Scientist: The target is pyrimidine/purine nucleoside phosphorylase from Paracidovorax citrulli.

Target sequence: MTTEKIDGVSVTARANVYFDGKCVSHGITFPDGTKKSVGVILPATLTFNTGAPEIMECVGGACEYKLDGTDAWVKSGEGDKFSVPGNSKFEIRVTEAYHYICHFG

Starting minibinder: GEEEERLWNEAQYLISRLPPSYQHRLMQLLMRAEGMSVEEMRRFMSREIRRFAREAEKEGGKKGKGKLSKKDRELIQQLLSLFHQ

In silico complex, binder last:
């Protein structure tokens, strides 16, 4: 099952722009105060640092990711999720637009 | 209010000048602060930015000084100053 829409949230109109425009996201806030982000990564290979633990959910396209300390690129396609530990990093490579929900709180 | 929006805008500008790999983490802090009062935002951001700086410096210490460049340290000090005042 791939999430197609998220209902009943407030969307922060100002976007977050990273990596010279290769990654763009918007914060979203649920009625209970929970915060997540929705975004797109355009074709690139990027390294992200984490503070809090994150779950990356693919809602369009696909990526490959490599967690710090591992040797292999793993595919994440529509409906897949992958977890990243806090205070860590991961690489992500994308060949077509990768659409995601980031769970972090 | 206008003060919260100003703090958000100035913080986002400073964060955008840091190395791209750190921007995601720091922008998540800013997203978490959304909706806080100015006083709460200042307290939260000051604490979390200091934590970030300590961790970034310690991670790089094995092969010399920390991972943060002189320019990056200056930007982090500006970011801290924004929330300390």
């Amino acid at each position: 099952m791939t999430t197609e829409k998220i209902d009943g949230v407030s969307v922060t109109a100002r976007a977050n722009v990273y990596f010279d425009g290769k990654c763009v996201s918007h914060g979203i806030t649920f009625p209970d105060g929970t915060k997540k982000s929705v975004g797109v990564i355009l074709p690139a290979t990027l390294t992200f640092n984490t503070g809090a633990p994150e779950i990356m959910e693919c809602v369009g396209g696909a990526c490959e990711y490599k967690l710090d300390g591992t040797d292999a690129w793993v595919k994440s396609g529509e409906g897949d999720k992958f977890s990243v530990p806090g205070n860590s990093k991961f690489e992500i490579r994308v060949t077509e637009a990768y659409h995601y929900i980031c769970h972090f709180g | 209010g206008e003060e919260e929006e100003r703090l958000w805008n100035e913080a986002q500008y400073l964060i955008s000048r840091l190395p791209p790999s750190y921007q995601h983490r720091l922008m998540q802090l800013l997203m978490r602060a959304e909706g806080m009062s100015v006083e709460e935002m200042r307290r939260f951001m000051s604490r979390e930015i200091r934590r970030f700086a300590r961790e970034a410096e310690k991670e790089g210490g094995k092969k010399g000084k920390g991972k943060l460049s002189k320019k990056d340290r200056e930007l982090i000090q500006q970011l801290l100053s924004l929330f300390h005042q």

Colleague: Every structure and outcome here is a prediction, not an experimental measurement.

Scientist: The binder's Trp8, in helix 1, rests on target Arg14. In helix 2, Met27 contacts target Asn16 and Tyr18, while Gln28 hydrogen-bonds to target Glu54 and touches Phe104. How would binding shift with W8H+M27L+Q28R?

Colleague: It would likely weaken. The mutant has no reliable predicted placement, so contacts cannot tell us which mutation is responsible.

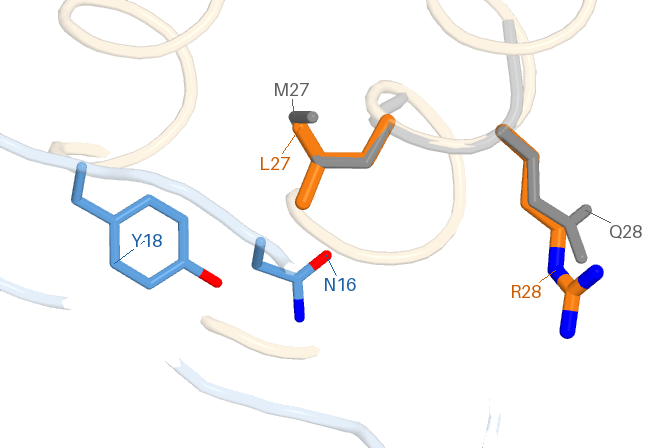
M27L and Q28R near target Asn16 and Tyr18, with the old binder overlaid on the new pose, old side chains gray, new ones orange and target residues blue. Dashes in these pictures mark polar contacts in a single prediction; the text follows the consensus of the predictions, so the two can differ.

Scientist: The binder's His24, in helix 2, lies against target Phe48 and hydrogen-bonds to Glu54. Does H24R hurt binding?

Colleague: Yes, it is predicted to hurt. The docking is too uncertain to show why.

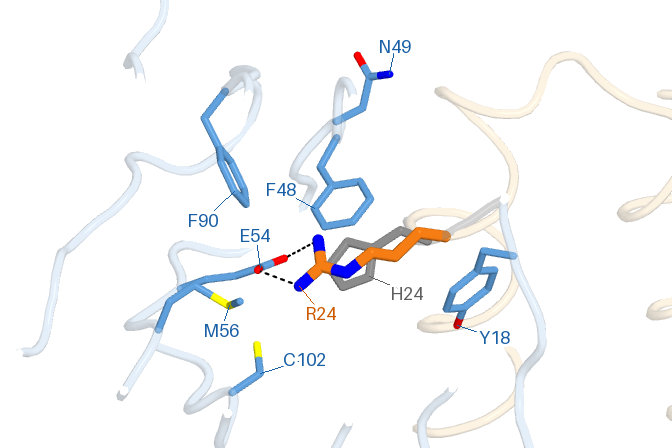
H24R with target Tyr18, Phe48 and Glu54.

Scientist: Also in helix 2, Ser21 touches target Thr47 and hydrogen-bonds to Asn49. Binder Gln28 and Arg32 share target Phe104 and bond to Glu54 and Lys35 respectively. Which binds more tightly, S21Y+Q28F+R32E or the parent?

Colleague: The parent, still the starting design, is expected to. Without a dependable pose, the contacts offer no explanation.

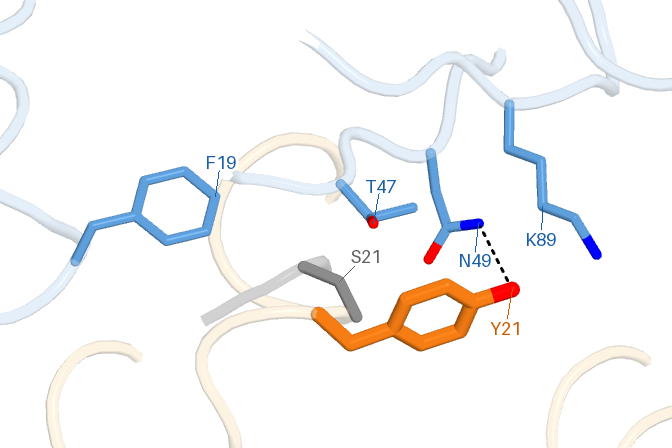
S21Y with target Phe19, Thr47, Asn49 and Lys89.

Scientist: W8H+Q23V+Q28F replaces binder Trp8, on target Arg14, and binder Gln28, on target Glu54 and Phe104. It also replaces helix 2's Gln23, which only grazes target Val17, Tyr18 and Phe19. Does it outperform the parent?

Colleague: No, it is predicted to underperform. Its position on the target is unresolved, and no single mutation can take the blame.

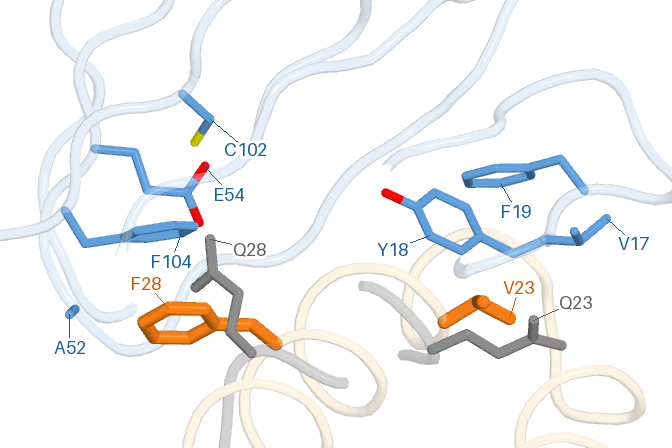
Q28F and Q23V with target Tyr18, Phe19, Glu54 and Phe104.

Scientist: Would S21Y alone be a step backward, given the serine's contact with target Thr47 and hydrogen bonds to Asn49?

Colleague: No, it is a predicted step forward, and becomes the parent. Tyr21 keeps the backbone-to-backbone bond with target Asn49 and lies against Thr47, Phe48, Asn49 and Lys89. The broad ring probably covers enough of these strands to repay the other hydrogen bonds lost. The earlier triple mutant thus concealed a useful mutation.

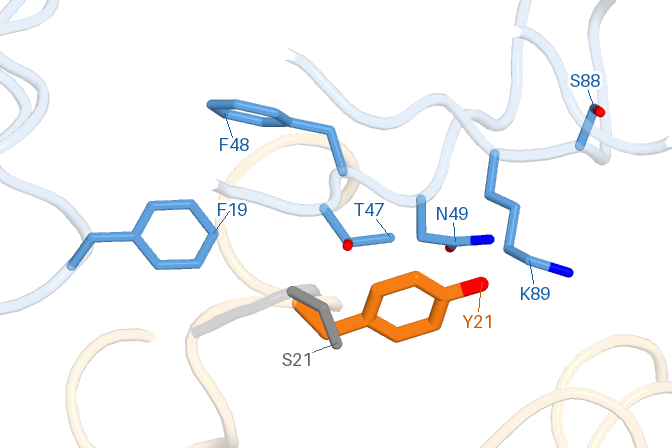
S21Y with target Thr47, Phe48, Asn49 and Lys89.

Scientist: The binder's Arg25, in helix 2, stretches along target Asn49, Thr50 and Gly51. Does binding get worse or better with R25S?

Colleague: Worse, most likely. Ser25 hydrogen-bonds to target Asn49, but the arginine's packing disappears, as does binder Tyr22's contact with that asparagine. Despite new polar contacts elsewhere, serine seems too short to cover this patch.

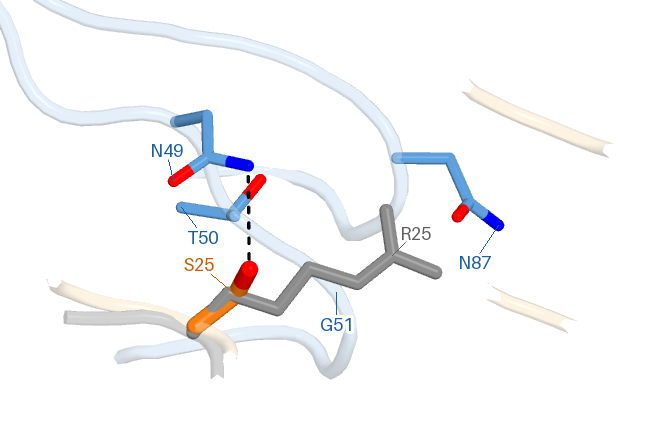
R25S with target Asn49, Thr50 and Gly51.

Scientist: How would binding shift with R25N, at that same contact with target Asn49 through Gly51?

Colleague: It would likely weaken greatly, and no trustworthy pose emerges. Both short polar replacements lose, suggesting that arginine's reach or charge matters.

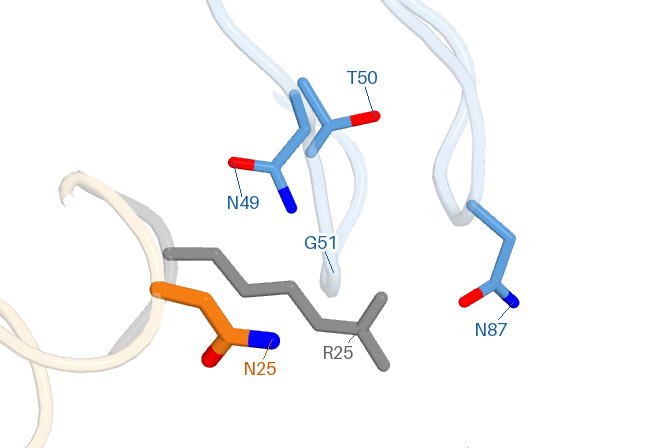
R25N with target Asn49, Thr50 and Gly51.

Scientist: Binder Gln28 still hydrogen-bonds to target Glu54 and leans on Phe104. Does Q28K hurt binding?

Colleague: Probably, though the prediction leaves some doubt. Lys28 forms a salt bridge with target Glu54 and still touches Phe104, but binder His24, Met31 and Arg32 each lose some packing. The charge pair, even with new helix 1 contacts, may not repay those losses and the cost of shedding water.

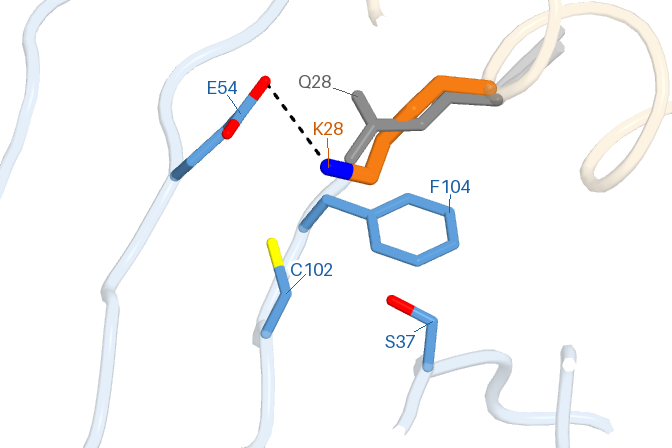
Q28K with target Ser37, Glu54 and Phe104.

Scientist: Q28R replaces the same glutamine beside target Glu54 and Phe104. Which binds more tightly, mutant or parent?

Colleague: The parent, by a wide predicted margin. The mutant cannot be placed with confidence. Together with lysine, it suggests this spot suits a neutral amide better than a long positive side chain, despite the nearby acid.

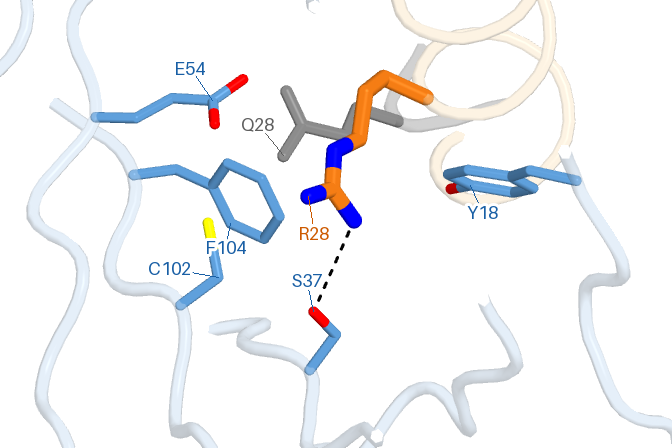
Q28R with target Tyr18, Glu54 and Phe104.

Scientist: In helix 1, binder Gln12 touches target Arg14 and hydrogen-bonds to the backbone of Ala15. Does Q12Y outperform the parent?

Colleague: Yes, its predicted binding is far better, and the parent now carries S21Y+Q12Y. Tyr12 rests on target Asn16 and bonds to the backbone of Val17, while binder His24 gains a hydrogen bond to target Tyr18. Tyrosine may help by offering both a packing surface and a polar tip that reaches farther along the target.

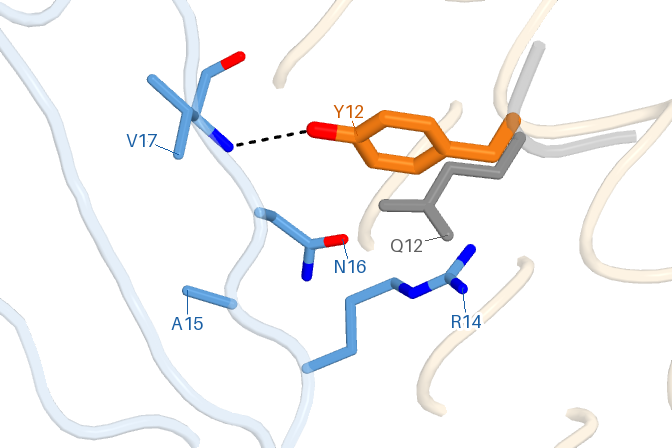
Q12Y with target Arg14, Ala15, Asn16 and Val17.

Scientist: Now binder Trp8 sits on target Arg14, binder Tyr12 on target Asn16 and Val17, and binder His24 among target Tyr18, Phe48 and Glu54. Would W8Q+Y12Q+H24R be a step backward?

Colleague: No, it is a computed step forward and the new parent, with position 12 back to glutamine. Gln8 has no lasting contact, and Gln12 merely brushes target Arg14. Binder Arg24 lies against target Tyr18 and Phe48 and forms a salt bridge with Glu54, while binder Arg25 gains hydrogen bonds to target Asn49 and the Thr50 backbone.

A better seated helix 2 may outweigh the loosening of helix 1. But H24R alone lost in the starting design, so its effect may depend on the other mutations, and the credit belongs to the combination.

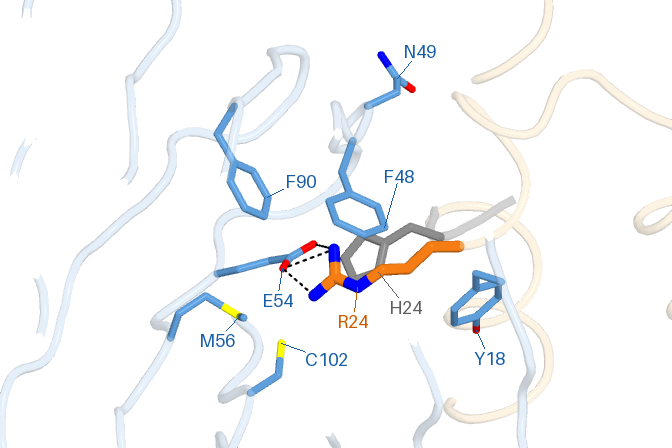
H24R with target Tyr18, Phe48, Asn49 and Glu54.

Scientist: Along the binder's helix 2, Tyr22 touches target Asn49, Met27 touches target Tyr18, and Met31 touches target Gly27, Lys36 and Phe104. Does binding get worse or better with Y22A+M27L+M31A?

Colleague: Much worse, most likely, with no convincing bound arrangement. The alanines plausibly remove too much packing surface, though their effects are not isolated.

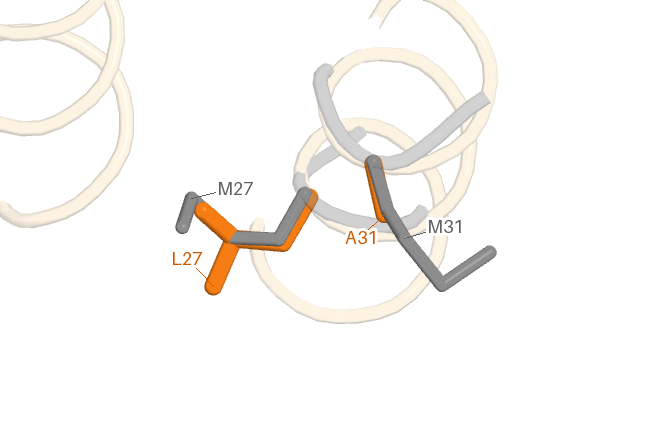
M31A and M27L, with the old binder overlaid on the new pose and no target residue near enough to draw.

Scientist: M27L+M31D+R51H changes those same methionines, plus helix 3's Arg51, which has no stable target contact. How would binding shift?

Colleague: It would likely weaken sharply. Leu27 contacts target Asn16 and Tyr18, and binder His51 just skims target Asn87. Binder Asp31 trades methionine's packing for hydrogen bonds with target Asn16 and Lys35, and binder Gln28 loses its bond to target Glu54. A carboxylate probably suits the surface around target Phe104 poorly, but the other mutations may contribute.

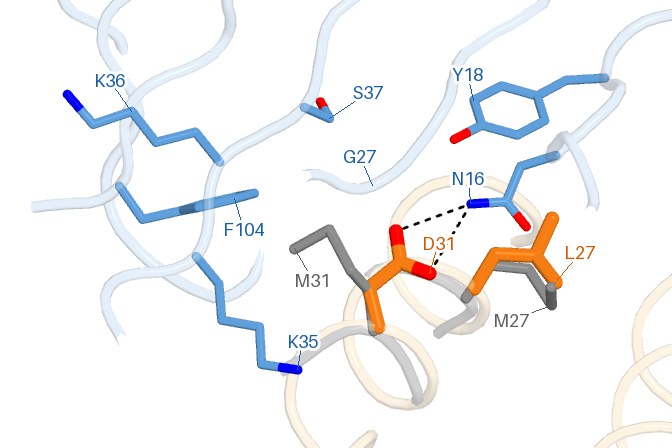
M31D and M27L with target Asn16, Tyr18, Lys35 and Phe104.

Scientist: Does M27L alone hurt binding, where the methionine rests on target Tyr18?

Colleague: Yes, predicted binding suffers. Leu27 keeps target Tyr18 and adds Asn16, so the contacts do not readily explain it. Perhaps flexible methionine fits the ring better than branched leucine.

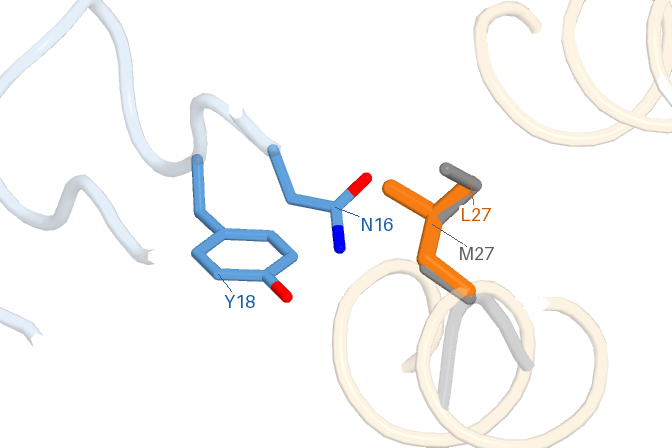
M27L with target Asn16 and Tyr18.

Scientist: Binder Arg24 contacts target Tyr18 and Phe48 and pairs with Glu54. Which binds more tightly, R24Y or the parent?

Colleague: The parent is predicted to, by far. Tyr24 meets the same residues, but a hydrogen bond replaces the salt bridge. Binder Tyr21 also loses its contact with target Phe48 and its backbone bond to Asn49. The rigid, neutral ring may both forfeit the charge pairing and unseat its neighbors.

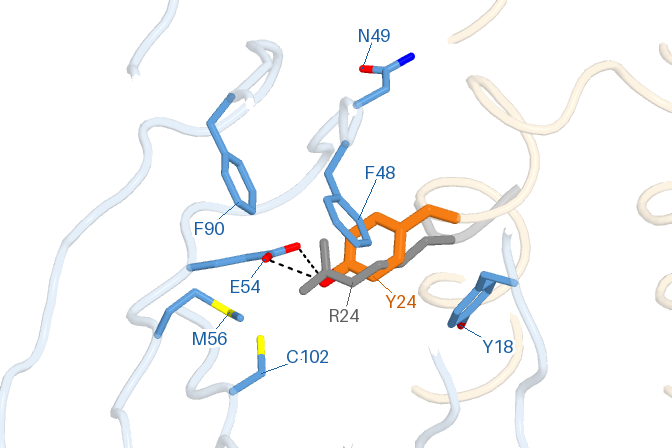
R24Y with target Tyr18, Phe48 and Glu54.

Scientist: In helix 3, binder Glu59 hydrogen-bonds to target Asn49. Does E59Y outperform the parent?

Colleague: No, they are expected to perform alike, so the parent stays. Tyr59 loses that bond and hardly reaches target Asn87, while binder Lys65 gains one to target Thr47. The glutamate's bond appears dispensable or easily offset.

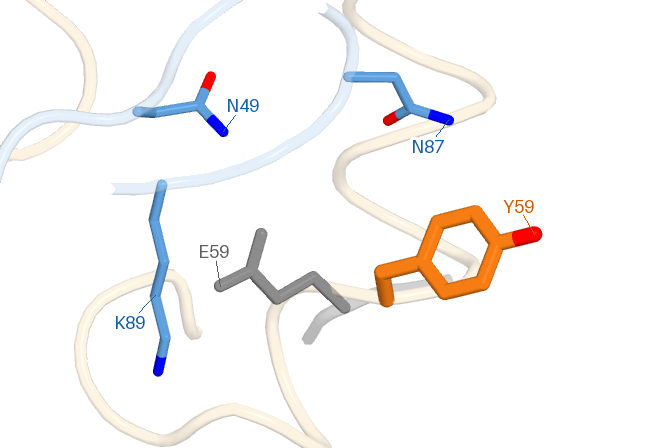
E59Y with target Asn49, Asn87 and Lys89.

Scientist: Which design comes out best overall?

Colleague: The one carrying W8Q+S21Y+H24R, predicted to bind far better than the start, with a confidently modelled interface.

Its sequence: GEEEERLQNEAQYLISRLPPYYQRRLMQLLMRAEGMSVEEMRRFMSREIRRFAREAEKEGGKKGKGKLSKKDRELIQQLLSLFHQ

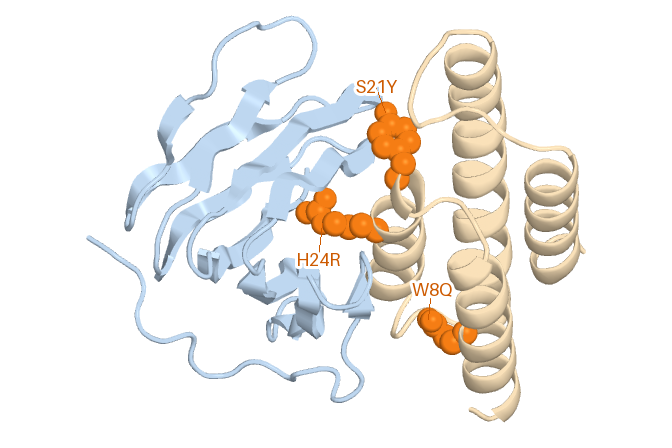
The whole final complex, with the target pale blue, the binder pale orange and side chains that differ from the start as orange spheres.

Scientist: What does this target want from a binder?

Colleague: The predictions favor an interface carried by helix 2. Position 21 suits a tyrosine spread over target Thr47, Phe48, Asn49 and Lys89, with its backbone bonded to Asn49. In the final combination, position 24 suits an arginine that lies against the target's aromatic rings and reaches Glu54. Position 25 favors a long arginine along target Asn49 through Gly51, and 28 a neutral glutamine. Methionines at 27 and 31 supply flexible packing on target Tyr18 and Phe104. Helix 1 is more negotiable: Tyr12 helps greatly in one background, yet the best design does without it.

The predictions argue against short polar residues at 25, tyrosine at 24, leucine at 27 and positive charge at 28. Alanine or aspartate at 31 also looks risky, though both appear only alongside other mutations.